# Mutating a nanobody against a Hirschia thioesterase superfamily protein

The surface covered by this nanobody lies near the N-terminus of its target, a thioesterase superfamily protein from Hirschia. Strands, loops and a short stretch of helix offer a mixture of exposed backbone, small hydrophobic side chains and charged groups. All structures and binding outcomes here are computed predictions, and none has been measured in an assay.

Target sequence: MDNRHSIPNGFVPIVDRGPLVDLLGPFYRYQSKDNTSPKTFGFMPENRHTNNLGFMHGGMISTLLDVFMAQALSEIYDQKLVTLTLKIEFHHVIMIGKWVEAEVTLNKVSDNLTTISATLNSRNRVCASAIGSFKLFKR

Starting nanobody sequence: QVQLQESGGGLVQAGGSLRLSCAASGNLDDFRFIGWYRQAPGKEREFVAGIYGGGLLYADSVKGRFTISRDNAKNTVYLQMNSLKPEDTAVYYCAASLKGGRRQYWGQGTQVTVSS

Predicted complex (target, then binder):
């Protein structure tokens, strides 16, 4: 069985985010002591993530962005959260076997609403960008 | 509940080998992920190697020197560590997540010390 993958140092698998992340993963987060924005995440596209042209499916890109935005919030705030909006622009295809990094920035944080932006980067280019909003539940 | 018990740590000279074992209280086929992290004094815990689905994952710093494997009959995961270096000195933790679960389980850790 030749299923060996190397991941860049500092990245760890995200394994505690429920059945969708488990099914589609591994997804990765960059482990850092600094609990500030921006946050870095990673992913290695495989054949099972592709559309019928062999590039990463737009729905899979959308899933990555939603998961990484939610993960970034949960690393900073110990609160339950849900996605309210997600607007994505696709700029370049993402290819199998080319490491993908996300950079996630918290733009506005209030008691009820957090606005987040993110990019997915691969092969030294921004392949997708997104703006999302999330509801944080009060304690 | 999942219980994980590490064994096999110890003192070894640089260039030497150790094999760590992680015995799980359940069937290994129930895990989405099972693998190893390590933490050196004053450093953050870092990923070392793991089994995710059917795939083997390795941190860049250990690829080629460490091999992860499993024995389903014993519900045990192994980390074979070869060509050990002083910078491999750390407490090694076994960790696992169930398929579809929202929790990661941790062992108590086993000390590995590599002397020059």
């Amino acid at each position: 069985m030749d299923n060996r993958h190397s991941i860049p140092n500092g990245f760890v698998p995200i394994v505690d985010r429920g059945p969708l992340v488990d099914l589609l993963g591994p997804f990765y987060r960059y482990q850092s002591k600094d609990n500030t924005s921006p946050k870095t995440f990673g992913f290695m596209p495989e054949n099972r993530h592709t559309n019928n042209l062999g590039f990463m499916h737009g729905g899979m890109i959308s899933t990555l962005l939603d998961v990484f935005m939610a993960q970034a919030l949960s690393e900073i705030y110990d609160q339950k959260l849900v996605t309210l909006t997600l607007k994505i622009e696709f700029h370049h295809v993402i290819m199998i076997g080319k490491w993908v990094e996300a950079e996630v920035t918290l733009n506005k944080v209030s008691d009820n609403l957090t606005t987040i932006s993110a990019t997915l980067n691969s092969r030294n280019r921004v392949c997708a960008s997104a703006i999302g909003s999330f509801k944080l539940f009060k304690r | 509940q999942v219980q994980l018990q590490e064994s096999g740590g110890g003192l070894v000279q640089a260039g030497g080998s150790l094999r760590l074992s992680c015995a799980a209280s359940g069937n290994l086929d129930d895990f989405r992920f099972i693998g190893w992290y390590r933490q050196a004094p004053g450093k953050e815990r870092e990923f070392v190697a793991g089994i995710y689905g059917g795939g083997l994952l390795y941190a860049d710093s250990v690829k080629g020197r460490f091999t992860i494997s499993r024995d389903n009959a014993k519900n045990t995961v192994y980390l074979q560590m070869n060509s050990l270096k002083p910078e491999d000195t750390a407490v090694y933790y076994c960790a696992a997540s169930l398929k579809g679960g929202r929790r990661q389980y941790w062992g108590q850790g086993t000390q590995v010390t590599v002397s020059s």

Residues are numbered sequentially along each chain, without an antibody numbering scheme.

In the starting model, binder Leu56, Tyr58 and Asp60 pair their backbone with the target's, from Asn3 to Ile7. Binder Tyr52, in CDR2, lies against target Val15, Gly25 and Pro26, while CDR1 and CDR3 gather around target Val15 and Asp22. The framework also takes part, with binder Tyr37 and Phe47 covering target Val12. Each candidate is made from the running best, which at first is this starting design.

1. The binder bearing Phe33Ile is predicted to fall far short of the running best. In CDR1, Phe33 rests against target Val15, whereas the isoleucine variant cannot be placed reliably on the target. Both side chains are hydrophobic, so the broad, flat ring may provide a fit that a smaller, branched group cannot.

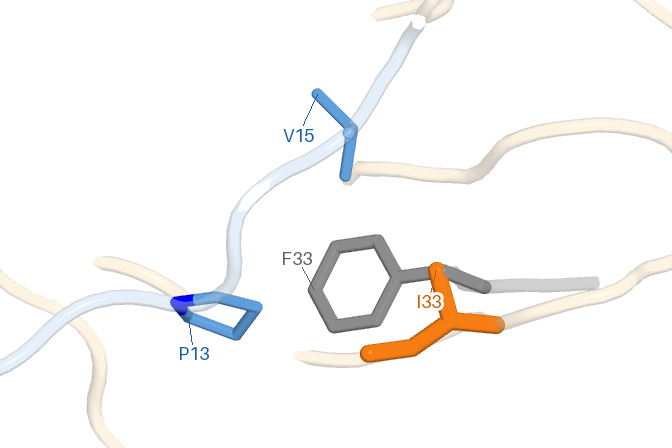
Phe33Ile beside target Pro13 and Val15, with the old side chain in gray, the new one in orange and target residues in blue. Here and below, any dashes link polar atoms that lie close in one sampled model; the description keeps to bonds found in a majority of the models.

2. In silico, Ser97Thr should lower affinity for the target. This CDR3 position touches target Val15 with either side chain, but binder Gln104 loses its own contact with that valine. A hydrogen bond gained between binder Ser61 and target Asn9 does not make up the difference. Threonine's extra methyl group may disturb the close arrangement around Val15.

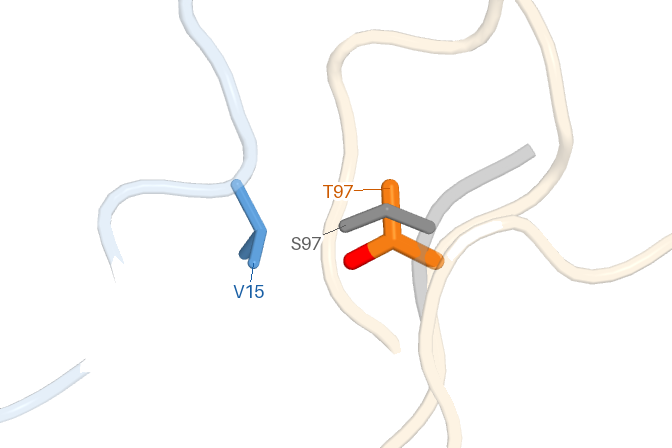
Ser97Thr beside target Val15.

3. Carrying Ser97Tyr and Leu98Phe, the binder forms a predicted interaction that is much weaker than that of the running best. Before mutation, Ser97 meets target Val15 and its CDR3 neighbor Leu98 has no consistent partner on the target. Afterward, no dependable binding arrangement emerges. Crowding at position 97 would agree with the threonine result, but the effects of the two mutations cannot be separated.

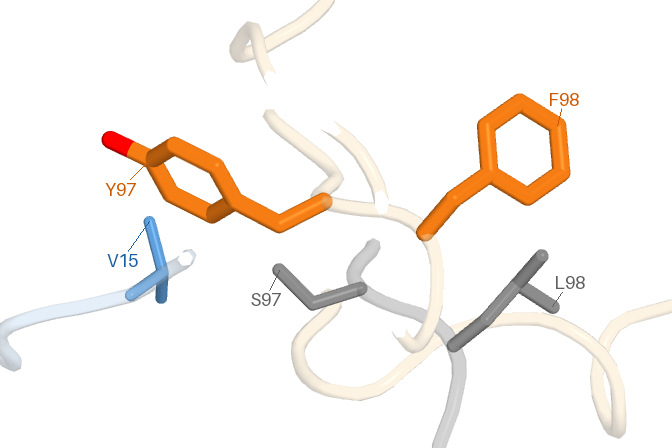
Ser97Tyr and Leu98Phe, shown with target Val15.

4. The computed outcome of Leu57His for engagement of the target is essentially no change. In CDR2, Leu57 lies against target Pro26. Histidine keeps that contact, reaches target His5 and Ile7, and hydrogen-bonds to target Tyr28. Elsewhere, binder Ser61 gains a hydrogen bond to target Asn9, while binder Phe33 leaves target Val15. The gains and losses may cancel, and Leu57 stays.

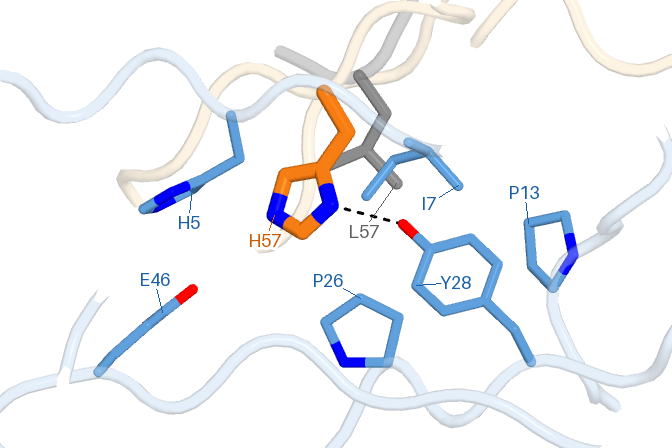
Leu57His among target His5, Ile7, Pro13, Pro26, Tyr28 and Glu46.

5. The binder bearing Phe33Trp is predicted to underperform the running best by a wide margin. The phenylalanine contact with target Val15 gives way to an uncertain placement of the whole binder. Tryptophan is aromatic too, but bulkier. Together with the isoleucine result, this suggests that the site is selective for size and shape.

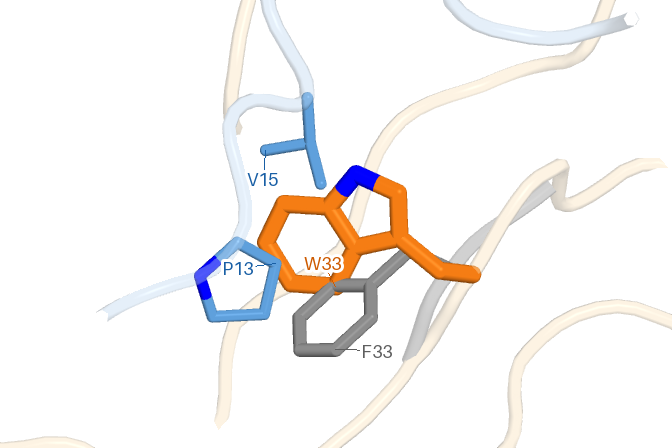
Phe33Trp near target Pro13 and Val15, with the variant laid onto the earlier design's pose.

6. In silico, Gly100Thr should sharply lower affinity for the target. Gly100, in CDR3, hydrogen-bonds through its backbone to target Asp22, and the variant yields no trustworthy complex. Glycine can adopt backbone angles that are difficult for a branched residue, and this loop may need that freedom to present the bond.

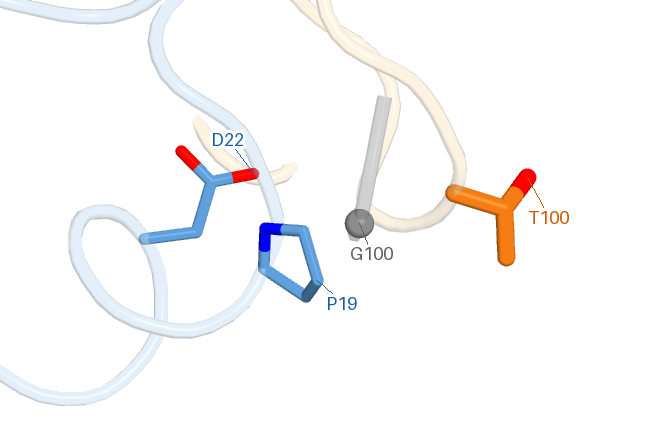
Gly100Thr near target Pro19 and Asp22, superimposed on the earlier design's pose.

7. Carrying Gly100Lys and Gln104Phe, the binder is expected to hold the target far more weakly than the running best does. These CDR3 positions originally supply the backbone bond to target Asp22 and a contact with target Val15, respectively. Lysine might seem suited to aspartate, and phenylalanine to valine, yet the variant finds no convincing position. Losing the glycine again is a plausible cause, though neither mutation is tested alone.

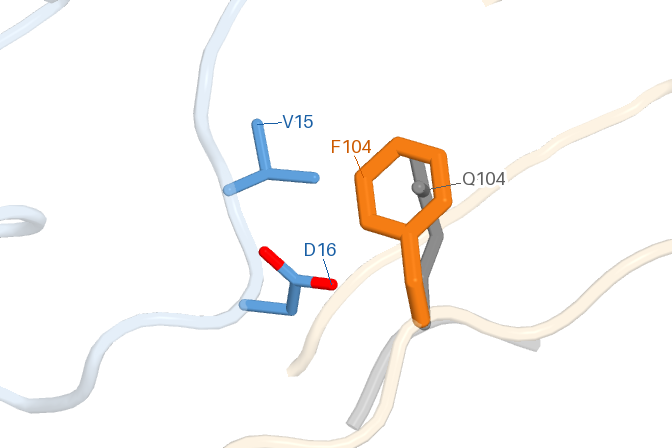
Gln104Phe near target Val15 and Asp16, with the variant overlaid on the earlier design's pose.

8. The predicted outcome of Arg32Tyr for engagement of the target is a large loss. Arg32, in CDR1, leans against target Asp22, but with tyrosine the binding geometry is unresolved. The mutation both removes a positive charge and replaces a flexible chain with a rigid ring, and this candidate alone cannot tell us which matters.

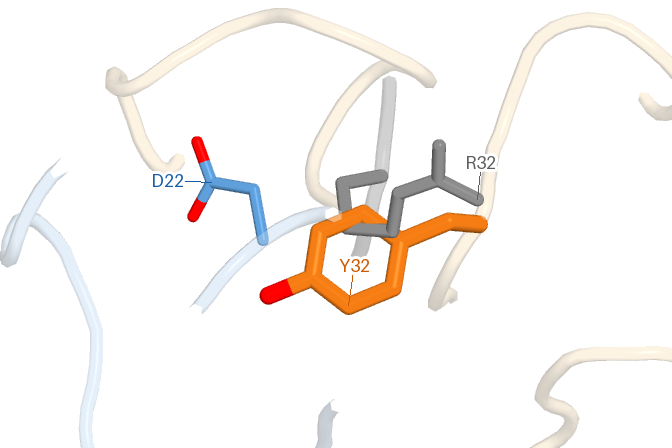
Arg32Tyr beside target Asp22.

9. The binder bearing Leu56Lys is predicted to perform much like the running best. In CDR2, Leu56 pairs its backbone with target Asn3 and His5 and lies against Arg4, whereas lysine only grazes His5. Binder Tyr58 also loses contact with target Arg4, while binder Ser61 gains a hydrogen bond to target Asn9. The contacts do not explain why these losses cost so little. The mutation is not kept.

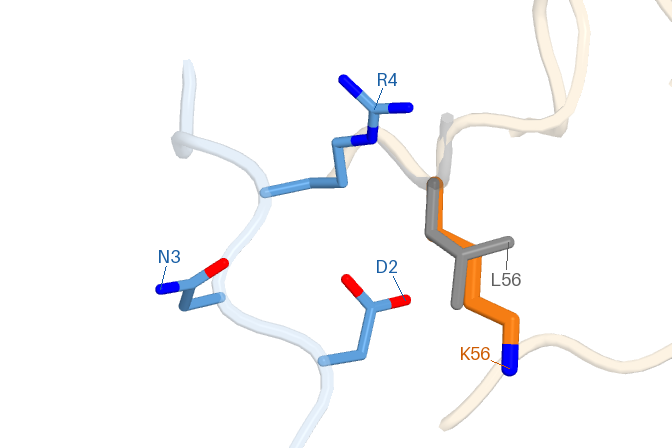
Leu56Lys beside target Asp2, Asn3 and Arg4.

10. In silico, Leu57Pro with Arg103Leu should leave affinity about the same. Position 57 trades target Pro26 for His5, and position 103, in CDR3, loses a faint contact with target Asp16. Binder Tyr52 gives up target Gly25 and its hydrogen bonds to the backbone of Val21 and Asp22. It instead bonds to the backbone of target Ile14 and joins binder Phe33 against target Pro13. This looks like an even exchange, and the starting design remains the running best.

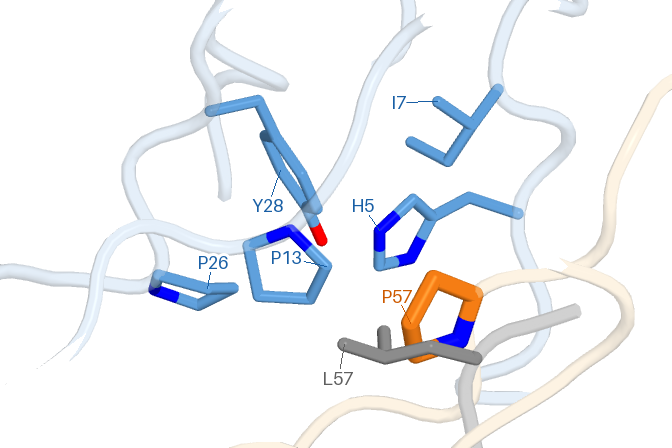
Leu57Pro among target His5, Ile7, Pro13, Pro26 and Tyr28.

11. Carrying Arg103Leu alone, the binder forms a modelled interaction far weaker than that of the running best. Arg103 merely brushes target Asp16, yet the leucine variant has no reliable bound arrangement. So slight a contact does not explain so large a loss. The same mutation is tolerated alongside Leu57Pro, which suggests that its effect depends on the rest of the interface.

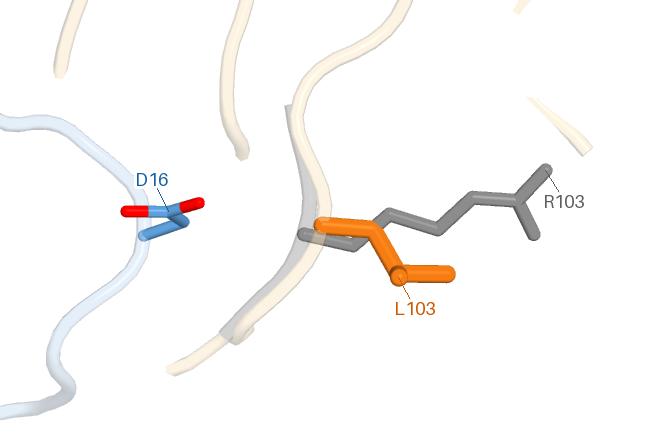
Arg103Leu beside target Asp16.

12. The predicted outcome of Gly54Asp for engagement of the target is a large improvement. In CDR2, Gly54 hardly reaches target Asn3, whereas Asp54 makes a backbone hydrogen bond to it. Because the bond comes from the main chain, aspartate may help by settling the loop into a suitable shape, more than through its charge. Gly54Asp is carried forward in the new running best.

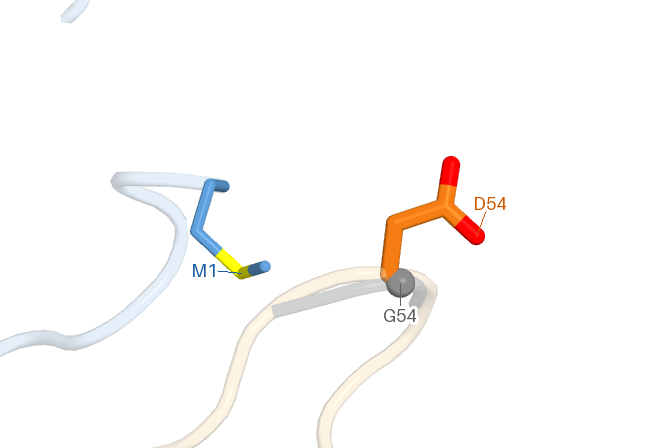
Gly54Asp, shown with target Met1.

13. The binder bearing Gly55Arg is predicted to outperform the running best. Gly55, also in CDR2, only skims target Asn3 and His5. Arginine extends along target His5 and Pro26 and forms a salt bridge with target Glu46. It also comes near the positive charge of target Arg48, but the packing and ion pair appear to outweigh any repulsion. The running best now carries Gly54Asp and Gly55Arg.

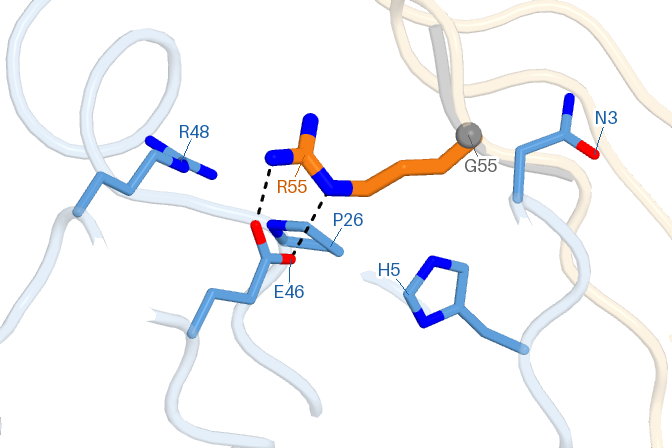
Gly55Arg among target Asn3, His5, Pro26, Glu46 and Arg48.

14. In silico, Tyr52Leu should reduce affinity for the target. In the running best, Tyr52 covers target Val15, Gly25 and Pro26 and hydrogen-bonds to the backbone of Val21. Leucine, shorter and without a hydroxyl, retains only Pro26. Binder Leu57 also loses target Ile7 and Pro26, and binder Arg45 loses its backbone bond to target Gln31. A new bond from binder Arg32 to the backbone of target Asp22 is apparently too little compensation.

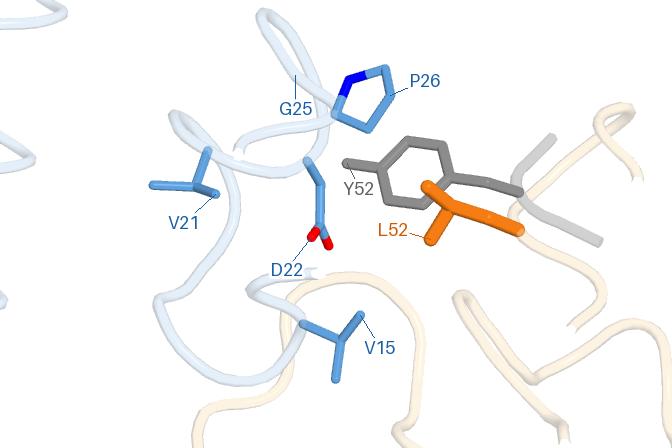
Tyr52Leu among target Val15, Val21, Asp22, Gly25 and Pro26.

15. Carrying Tyr52Gly, the binder forms a predicted interaction much weaker than that of the running best. Glycine removes both the ring that covers target Val15, Gly25 and Pro26 and the hydroxyl that reaches Val21, and no credible complex results. The loss is greater than with leucine, suggesting that even partial filling of this space has value.

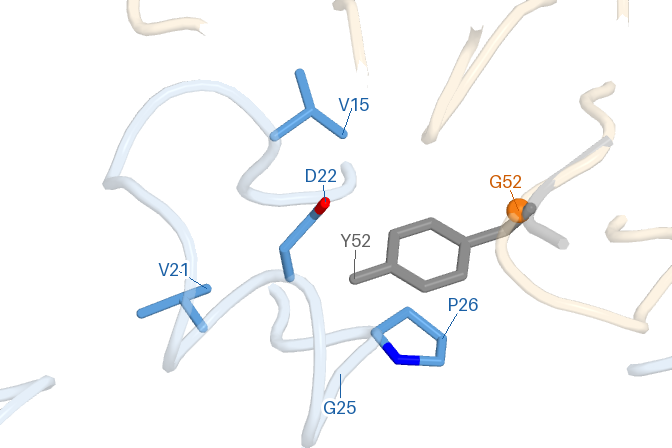
Tyr52Gly near target Val15, Val21, Asp22, Gly25 and Pro26, laid onto the earlier design's pose.

16. The computed outcome of Leu57Met for engagement of the target is a large loss. In the running best, Leu57 now touches target His5, Ile7 and Pro26. Methionine keeps Ile7 and Pro26, loses His5, and adds Pro13 and Tyr28. These contacts do not readily explain the drop. Histidine, and proline in a paired mutation, are tolerated here before Asp54 and Arg55 arrive, so the altered loop may be less accommodating.

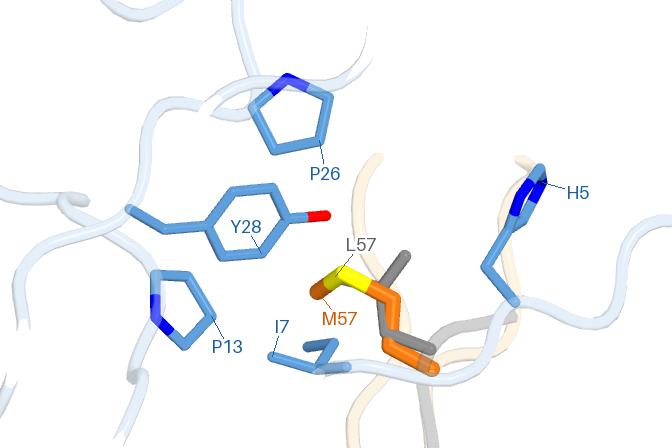
Leu57Met among target His5, Ile7, Pro13, Pro26 and Tyr28.

17. The binder bearing Tyr52Ala and Arg55Asn is predicted to fare far worse than the running best. Its position on the target becomes uncertain. Alanine lacks the ring and hydroxyl that meet target Pro26 and Val21, and neutral asparagine cannot form the salt bridge with target Glu46. The other results at position 52 suggest that losing tyrosine could be enough, but each mutation's share is unknown.

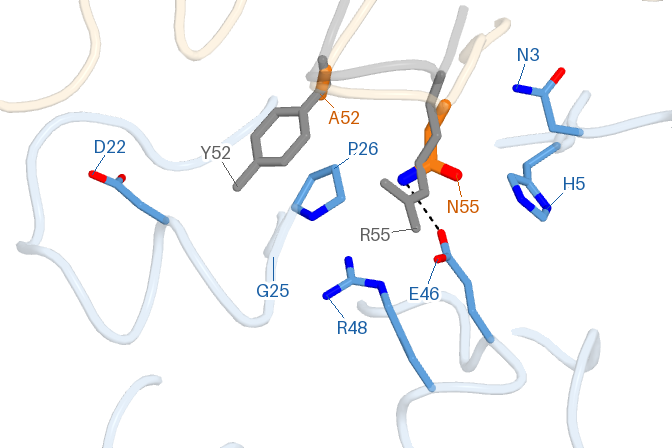
Tyr52Ala and Arg55Asn among target Asn3, His5, Asp22, Gly25, Pro26, Glu46 and Arg48.

18. In silico, Arg32Ile with Arg103Gly should raise affinity for the target. Ile32 keeps the contact with target Asp22, so that contact needs no positive charge. Where Arg103 only brushes target Asp16, Gly103 hydrogen-bonds to it through the backbone, as does binder Arg102. In exchange, binder Tyr52 and Gln104 lose contact with target Val15, and binder Ser97 loses a hydrogen bond to that valine's backbone. Glycine may let CDR3 turn toward Asp16 in a way that arginine and leucine do not, but neither mutation can be credited alone. Both are kept.

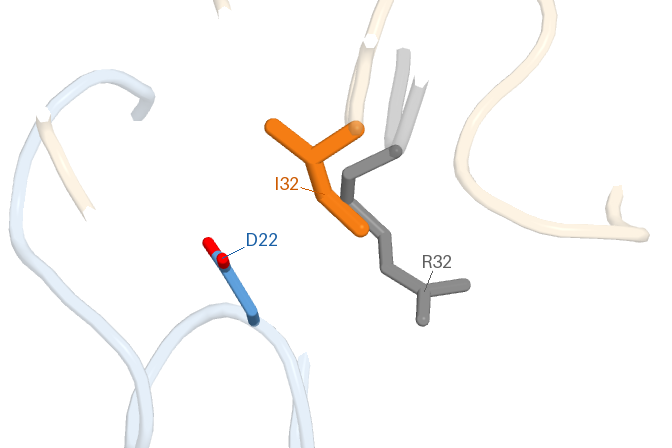
Arg32Ile beside target Asp22.

The best design overall carries Arg32Ile, Gly54Asp, Gly55Arg and Arg103Gly. It is predicted to bind far better than the starting nanobody, and its interface is modelled with confidence.

Final nanobody sequence: QVQLQESGGGLVQAGGSLRLSCAASGNLDDFIFIGWYRQAPGKEREFVAGIYGDRLLYADSVKGRFTISRDNAKNTVYLQMNSLKPEDTAVYYCAASLKGGRGQYWGQGTQVTVSS

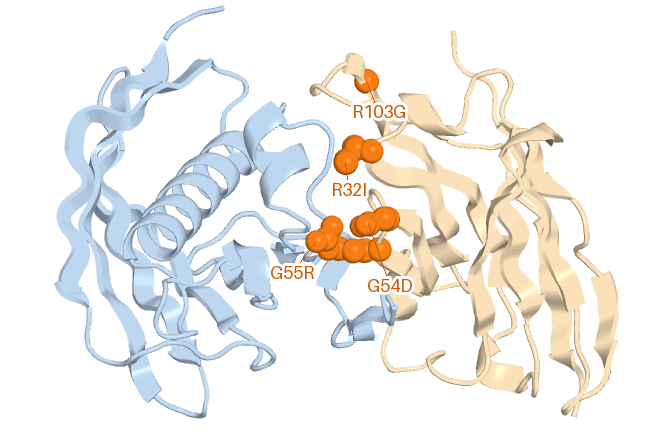
The final complex, with the target in pale blue, the binder in pale orange and the side chains that differ from the start as orange spheres.

For this target, the predictions favor a binder that pairs its backbone with the stretch from Asn3 to Ile7, as binder Leu56, Tyr58 and Asp60 do, with Asp54 adding a backbone bond to target Asn3. They favor a long, positive side chain at binder position 55 to reach target Glu46, with leucine at 57 against target His5, Ile7, Pro26 and Tyr28. At binder position 52 they prefer tyrosine, which offers a ring for target Gly25 and Pro26 and a hydroxyl for the backbone of Val21. Phenylalanine at binder position 33 suits target Pro13 and Val15. The framework aromatics Tyr37 and Phe47 cover target Val12 in both the starting and final designs, although no candidate tests them.

In CDR3, the predictions favor small residues: Ser97 beside target Val15, and Gly100 and Gly103 offering backbone to target Asp22 and Asp16. Gly103 is supported only together with Ile32, which rests on target Asp22. On the binder, the predictions argue against shrinking Tyr52, resizing Phe33, enlarging Ser97 or Gly100, and introducing tyrosine at 32, methionine at 57 or leucine alone at 103. They also give no automatic reward for touching more of the target, so a new contact has to be weighed against what shifts elsewhere in the interface.